User: The target is dihydroneopterin aldolase from an unclassified alphaproteobacterium, possibly just one domain of it: MIERHPEPPAQAGYTVTVRGLVLMCSIGIRRREREQKQRVRVSVDLVAAPAAAFPGDDRRRVINYEKVVAAIREIARAGHIDLCEGFAERVCAACLADPRVERVRVWVEKLDVFADAEGVGAMLERTRPASAVGDRAP

The starting design is an 82-residue minibinder: GRSPVEDRVDDQVQEAAERVGPALAEELLKKLVQAQRGGLPPEELLRLVERAQAEAGPEDPERRARLLLEAIDRAMREHAAQ

Backbone model:
Amino acid sequence: MIERHPEPPAQAGYTVTVRGLVLMCSIGIRRREREQKQRVRVSVDLVAAPAAAFPGDDRRRVINYEKVVAAIREIARAGHIDLCEGFAERVCAACLADPRVERVRVWVEKLDVFADAEGVGAMLERTRPASAVGDRAP
Amino acid sequence: GRSPVEDRVDDQVQEAAERVGPALAEELLKKLVQAQRGGLPPEELLRLVERAQAEAGPEDPERRARLLLEAIDRAMREHAAQ
Repeated sequence: MIERHPEPPAQAGYTVTVRGLVLMCSIGIRRREREQKQRVRVSVDLVAAPAAAFPGDDRRRVINYEKVVAAIREIARAGHIDLCEGFAERVCAACLADPRVERVRVWVEKLDVFADAEGVGAMLERTRPASAVGDRAP
Repeated sequence: GRSPVEDRVDDQVQEAAERVGPALAEELLKKLVQAQRGGLPPEELLRLVERAQAEAGPEDPERRARLLLEAIDRAMREHAAQ
């Protein structure tokens, strides 16, 4: 019996990034934070399944980082957010709405909290639930 | 709560920051937060935004952002001197 040896899973997905997007956001639980917007820095790494035509191909636009940036801006504009984790969770959810996205990591930092710190915030990572695998777009 | 003028200022400065490179965008947004915390009135900030847009015109977003940054900085210094 020739054993069907599994090849290692293709771990060579690719990462699409948004690095260091800074925007005005109504965020935080302090009184001043509810009354005034502050600078928030958002970074995103999306890990996508390898595409057959990925390297050097028009297919690069299939994971559209412009849509990721637009989603971040819309979340910031939609109203007050209490926690950086809440912002990051909404960004993760928006990214995972595209079935090609397998994992997303989001950093959200408030930049105006301490004069002597570059920023304070949270990082969240979310992975596509196993039950959602069957819902991948054709 | 926030006034509509405050929201308009935040939106228009954010739009200006979106059309330039990250270093200038960060400087502009930082200056805005500093000015607001320093008590610069939102109506004055809105006038500065409108003047910068009018002076730069629609075709030069970097010039608009630099004019706005300089105007806010000047207004902050004048406000603090009172």

How does it sit on the target?

Model: All structures and binding effects here are model predictions, untested by any assay. The binder mainly uses two helices. On the first, D10 lies against target K37, Q14 hydrogen-bonds to the backbone of M24, and E18 forms a salt bridge with R73.

On the second, binder L29, L32 and V33 gather around target M24, while E26 and K30 meet R39. Binder Q36 hydrogen-bonds to the target's own Q36, and binder R37 to the backbone of D112. In the N-terminal loop, binder R2 reaches target E35.

User: Is E26N an upgrade over the starting design for binding?

Model: Yes, it is a predicted upgrade. On the second helix, a salt bridge with target R39 becomes a hydrogen bond from the shorter, neutral asparagine. That arginine apparently does not need a charged partner here, though the contacts leave the gain unexplained. The E26N variant becomes the working design.

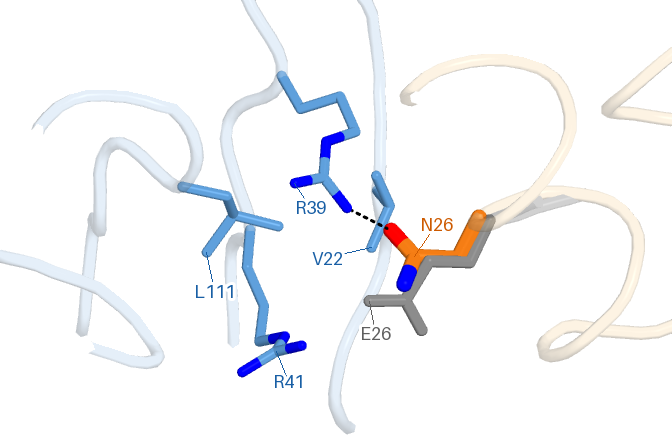
E26N near target V22, R39, R41 and L111, with the old side chain gray, the new one orange and target residues blue. Only one of the repeated predictions is pictured each time, with dashes for its possible hydrogen bonds; the discussion ignores those that don't recur across predictions.

User: Is the variant with Q14H and L29E an improvement over the working design?

Model: No, it is predicted to be a large step backward, with no reliable placement on the target. Binder Q14 touches target L23 and bonds to the M24 backbone, while L29 nestles among V22, L23, M24 and R39. Burying a carboxylate in that largely hydrophobic patch is probably costly, but histidine may also miss the backbone bond. Neither replacement is kept.

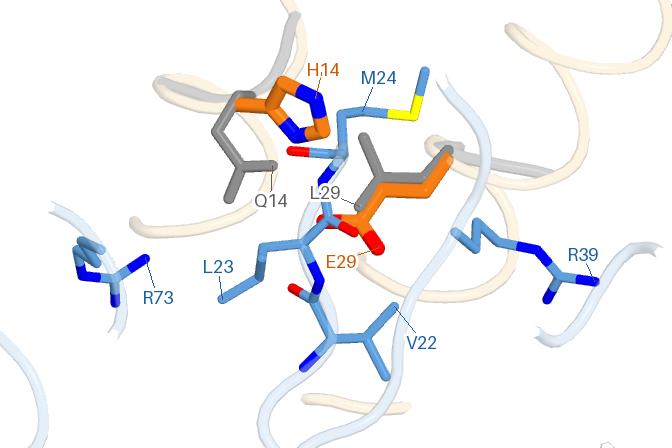
Q14H and L29E laid onto the earlier design's pose, near target V22, L23, M24, R39 and R73.

User: Evaluate R2V: better binder, worse binder, or equivalent?

Model: Equivalent, in the prediction. The loop arginine rests against target E35, and the short valine only grazes it, so that contact seems to add little. R2 stays.

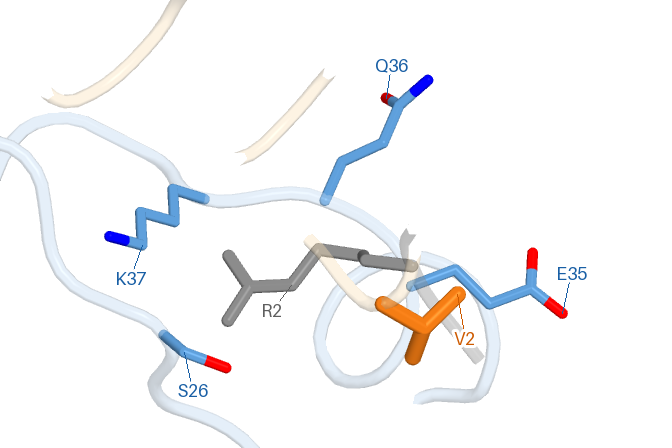
R2V beside target S26, E35, Q36 and K37.

User: Suppose K30R and V33Y were present. Would this become a poorer binder?

Model: Yes, a poorer one is expected. Like the lysine, R30 lies against the similarly charged target R39. Y33 leaves target M24, keeps D112 and meets Q36 and Q38, while binder R37 loses its hold on D112. The bulky ring may be disturbing its neighbour, although this pair alone cannot show that. Both are dropped.

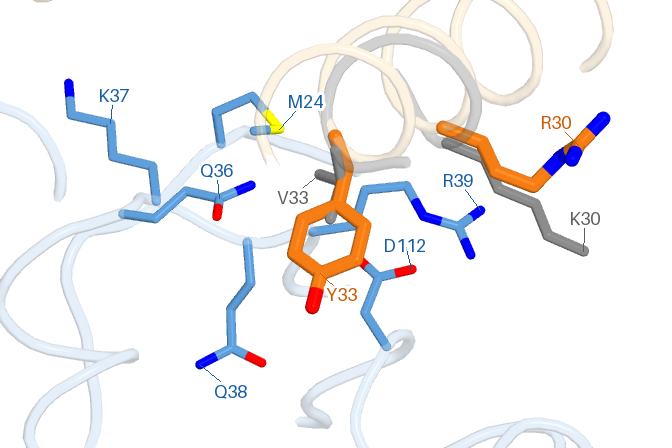
K30R and V33Y with target M24, Q36, Q38, R39 and D112.

User: Is the variant with D10R and Q36E predicted to be the better binder?

Model: No, it is predicted to be far worse, without a dependable bound arrangement. Binder D10 sits against target K37, where an arginine could be repelled. Binder Q36 makes a backbone hydrogen bond with target Q36, and glutamate adds a negative charge at that loop. Either could matter, and the working design stands.

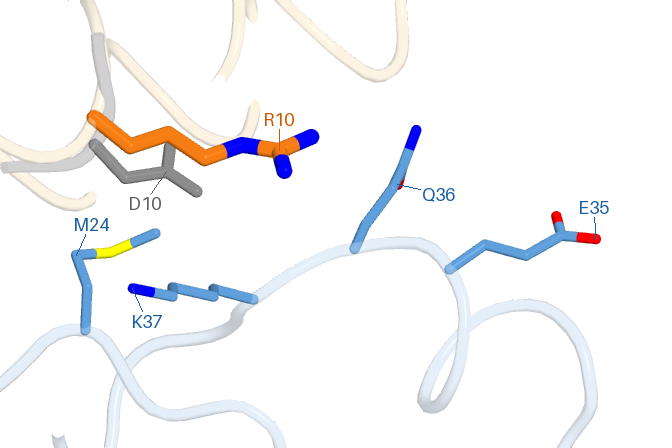
D10R near target M24, E35, Q36 and K37.

User: Are R2K and Q14I together an upgrade?

Model: No, they are a predicted downgrade. K2 keeps the contact with target E35. I14 touches target M24, but gives up L23 and cannot hydrogen-bond through its side chain. Since position 2 tolerates valine, the lost backbone bond is the likelier cause. Neither carries forward.

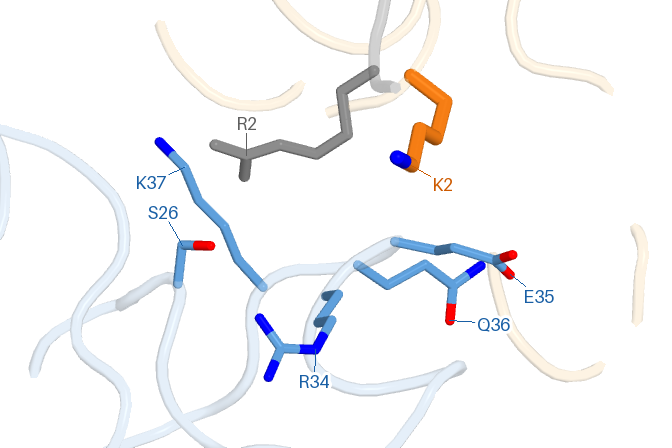
R2K beside target S26, R34, E35, Q36 and K37.

User: Is the R2E variant an improvement?

Model: No, it is modelled as on par. Glutamate still lies against target E35 despite the charge reversal, which suggests that charge matters little at this loop position. The working design keeps R2.

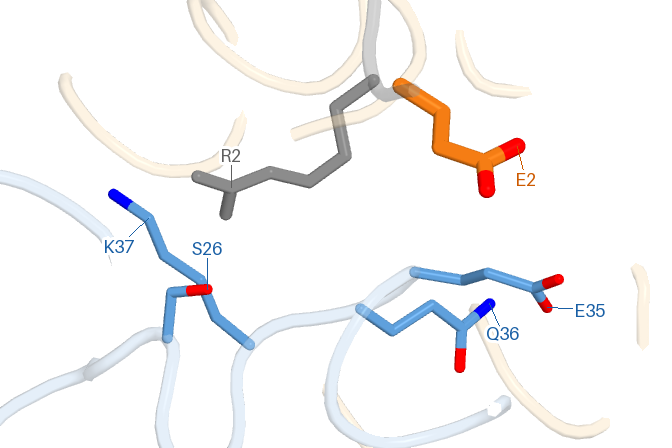
R2E with target S26, E35, Q36 and K37.

User: Evaluate V33W with Q36R: better, worse, or equivalent?

Model: A much worse binder is predicted, and no convincing complex emerges. Binder V33 fits between target M24 and D112, where tryptophan may be too large. Arginine at binder position 36 also brings length and positive charge to the target loop carrying K37. Their effects cannot be separated, and both are discarded.

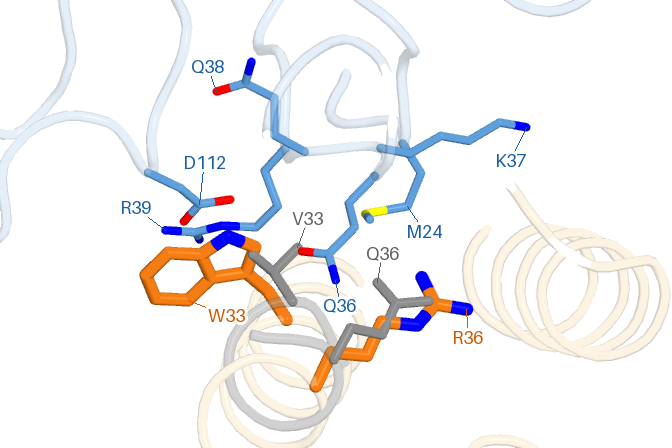
V33W and Q36R among target M24, Q36, K37, Q38, R39 and D112.

User: Suppose R37N were present. Would binding be poorer?

Model: Yes, poorer by the prediction. Binder R37 lies along target R32 and D112 and hydrogen-bonds to the D112 backbone. Asparagine loses D112 and merely brushes target R32 and Q36. The arginine's reach appears to be worth more than any repulsion from R32, so it stays.

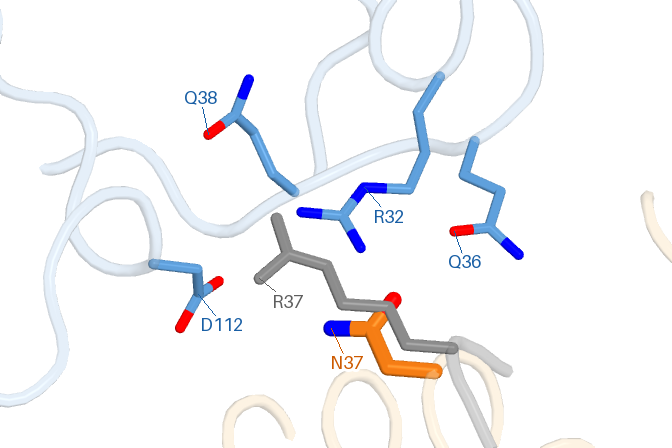
R37N near target R32, Q36, Q38 and D112.

User: Is K30R on its own predicted to give the better binder?

Model: No, it is predicted to be comparable. Either side chain puts a positive charge against target R39, and K30 is retained. This also points to V33Y as the source of the loss when the two are combined.

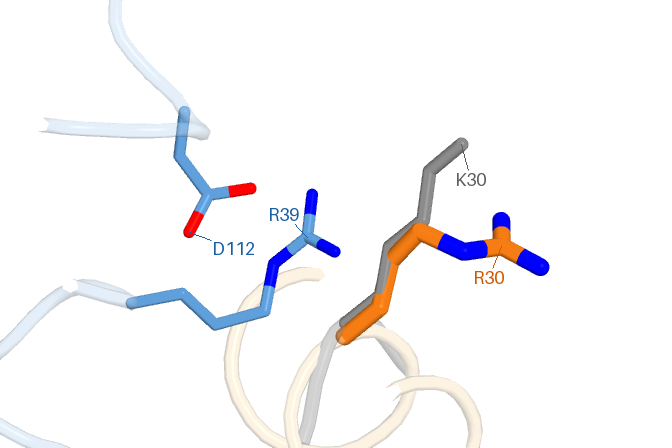
K30R beside target R39 and D112.

User: Is D10E with E18L an upgrade?

Model: No, the model makes it a downgrade. On the first helix, the longer E10 gains a salt bridge with target K37, while L18 still touches target R73 but cannot pair with its charge. The new bridge may not make up for the lost one. Neither replacement is adopted.

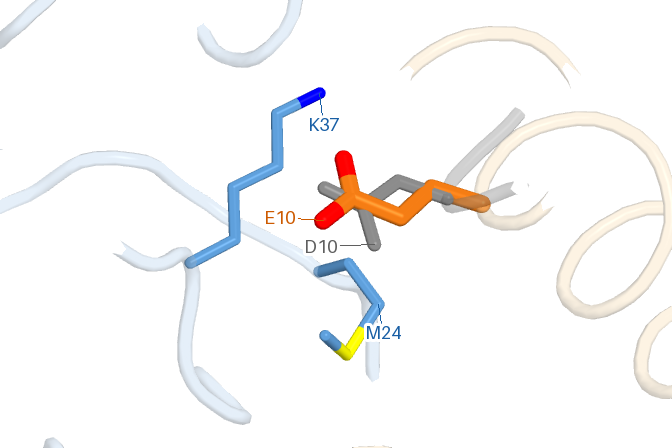
D10E with target M24 and K37.

User: Is the variant with R2N and E18F an improvement?

Model: No, it is a predicted step backward. N2 only skims target E35, Q36 and K37. F18 leans on target R73 without a salt bridge, and binder L29 loses touch with target L23. Given how tolerant position 2 seems, suspicion falls on removing the glutamate. The working design is unchanged.

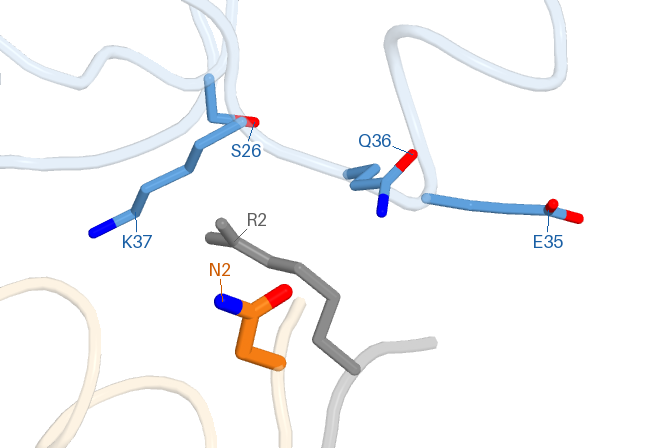
R2N near target S26, E35, Q36 and K37.

User: Evaluate D10Y with M76A: better, worse, or equivalent?

Model: A better binder, as computed. Where the aspartate touches only target K37, tyrosine spans M24 and K37 and hydrogen-bonds to the K37 backbone. Binder R2 also gains a bond to target S26, and binder K30 no longer holds its charge close to R39.

Position 76, on the fourth helix, has no lasting target contact as either residue. The ring's added coverage is the plausible explanation, but it is not isolated. Both replacements join the working design.

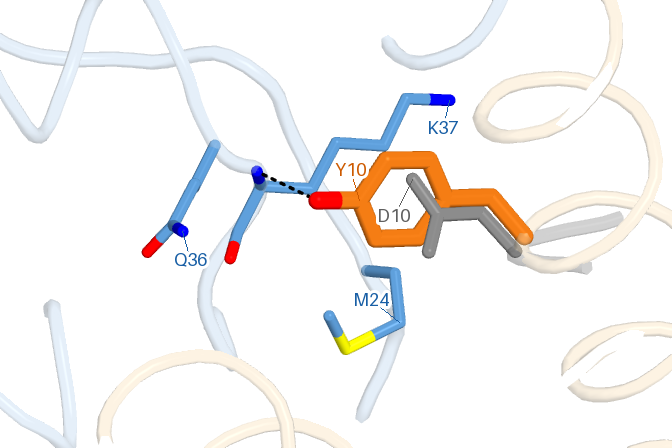
D10Y with target M24, Q36 and K37.

User: Suppose L29I and Q36S were present. Would this become a poorer binder?

Model: Yes, a far poorer one is predicted, with no trustworthy binding position. Isoleucine is hydrophobic too, but branches nearer the backbone and may fit badly among target V22, L23, M24 and R39. Binder Q36 now makes only slight contact with the target loop, though serine could also weaken the helix. The cause is unresolved, and neither is kept.

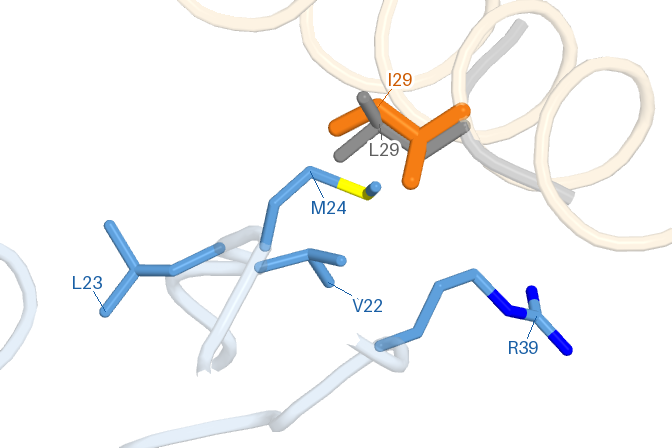
L29I against target V22, L23, M24 and R39.

User: Is the L69R variant predicted to be the better binder?

Model: No, it is predicted to be comparable. This fourth-helix position makes no persistent contact with the target as leucine or arginine, which fits the lack of effect. L69 stays.

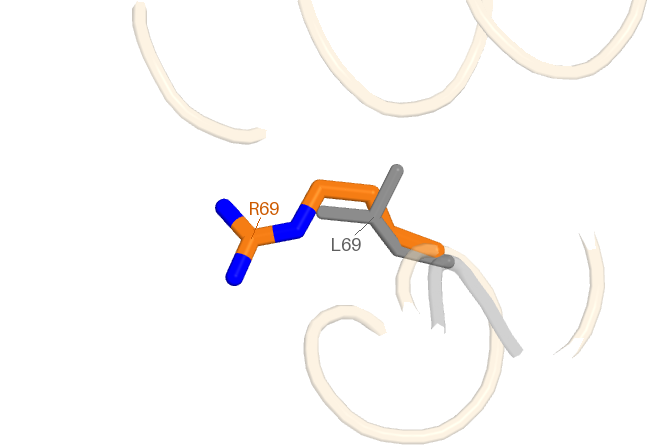
L69R, with no target residue close enough to be drawn.

User: Are Q14L and R37T an upgrade?

Model: No, they are a large predicted downgrade, and the binder's placement becomes uncertain. Leucine cannot make the side-chain bond from binder Q14 to the target M24 backbone, and threonine is probably too short to reach D112 as binder R37 does. Losing an anchor on each helix could explain the size of the drop. Both are rejected.

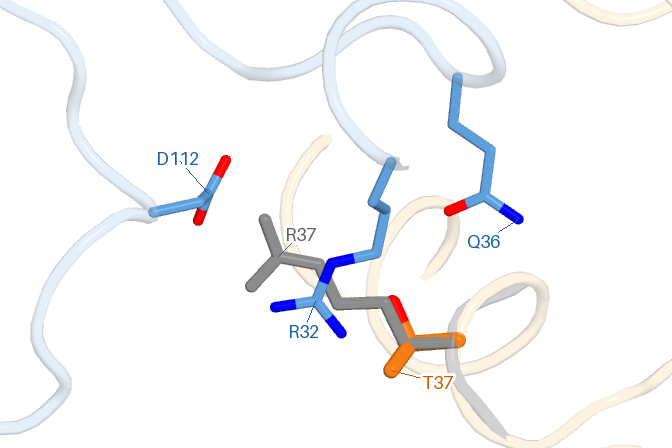
R37T laid onto the earlier design's pose, near target R32, Q36 and D112.

User: Is the variant with E18S and L29F an improvement?

Model: No, it is modelled as a step backward. The small S18 loses target R73 altogether. F29 keeps the leucine's partners, target V22, L23, M24 and R39, although binder Q14 slips off L23. The missing salt bridge fits the other losses involving position 18, but the larger ring may contribute. E18 and L29 remain.

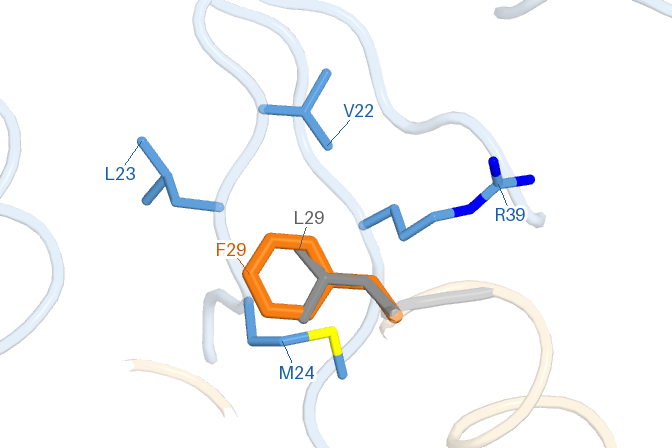
L29F among target V22, L23, M24 and R39.

User: Evaluate V33L: better, worse, or equivalent?

Model: A far worse binder is predicted. Leucine keeps target D112 but loses M24, and binder R37 comes away from both R32 and D112, backbone bond included. As with tyrosine, a larger side chain seems to spoil the local fit and dislodge the arginine one turn along the helix. V33 stays.

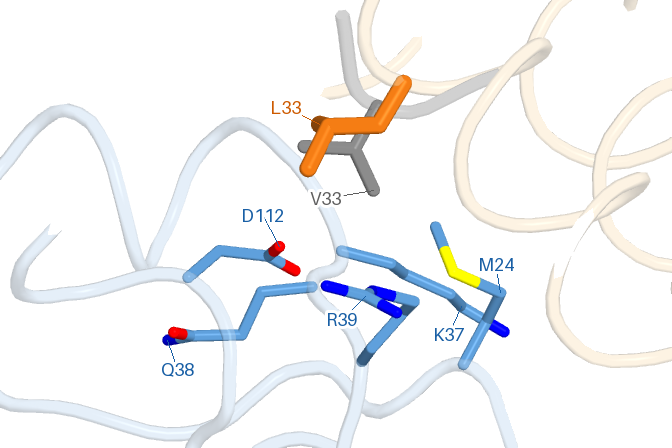
V33L near target M24, K37, Q38, R39 and D112.

User: Suppose E6Q and D7E were present. Would this become a poorer binder?

Model: No, a better one is expected. Neither original residue, early in the first helix, holds a steady target contact. Q6 now hydrogen-bonds to the backbone of target E35, and E7 forms a salt bridge with K37. Binder R2 gains a bond to the R34 backbone, and binder Q36 settles against target Q36 and bonds to the K37 backbone.

Removing a negative charge near E35 and lengthening the acid near K37 could each help. Both enter the working design.

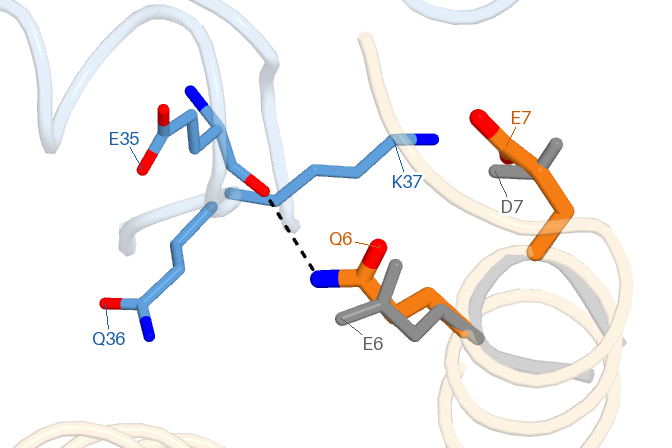
E6Q and D7E with target E35, Q36 and K37.

User: Which design is best overall?

Model: The one carrying E6Q, D7E, D10Y, E26N and M76A. It is predicted to bind far better than the start, with a confidently modelled interface.

Its sequence is: GRSPVQERVYDQVQEAAERVGPALANELLKKLVQAQRGGLPPEELLRLVERAQAEAGPEDPERRARLLLEAIDRAAREHAAQ

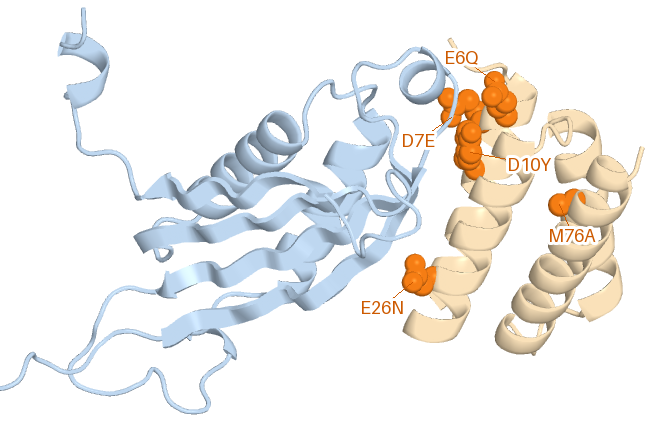
The whole final complex, with the target pale blue, the binder pale orange and side chains that differ from the start as orange spheres.

User: What does this target want from a binder?

Model: The predictions favor closely fitted cover of the target strand from V22 to M24, using binder L29, a small V33 and, probably, the ring of Y10. Around that patch they favor side chains that reach the target backbone: Q14 to M24, R37 to D112, Y10 and Q36 to K37, and Q6 to E35. Glutamates at binder positions 7 and 18 suit target K37 and R73, while R39 is better served by neutral N26 than by glutamate.

The clearest things to avoid are enlarging V33 and shortening R37. Designs that replace Q14, E18, L29 or Q36 also lose predicted binding, though always alongside another replacement, so the case for each is less certain. Binder positions 2 and 69 appear tolerant, and position 30 accepts lysine or arginine.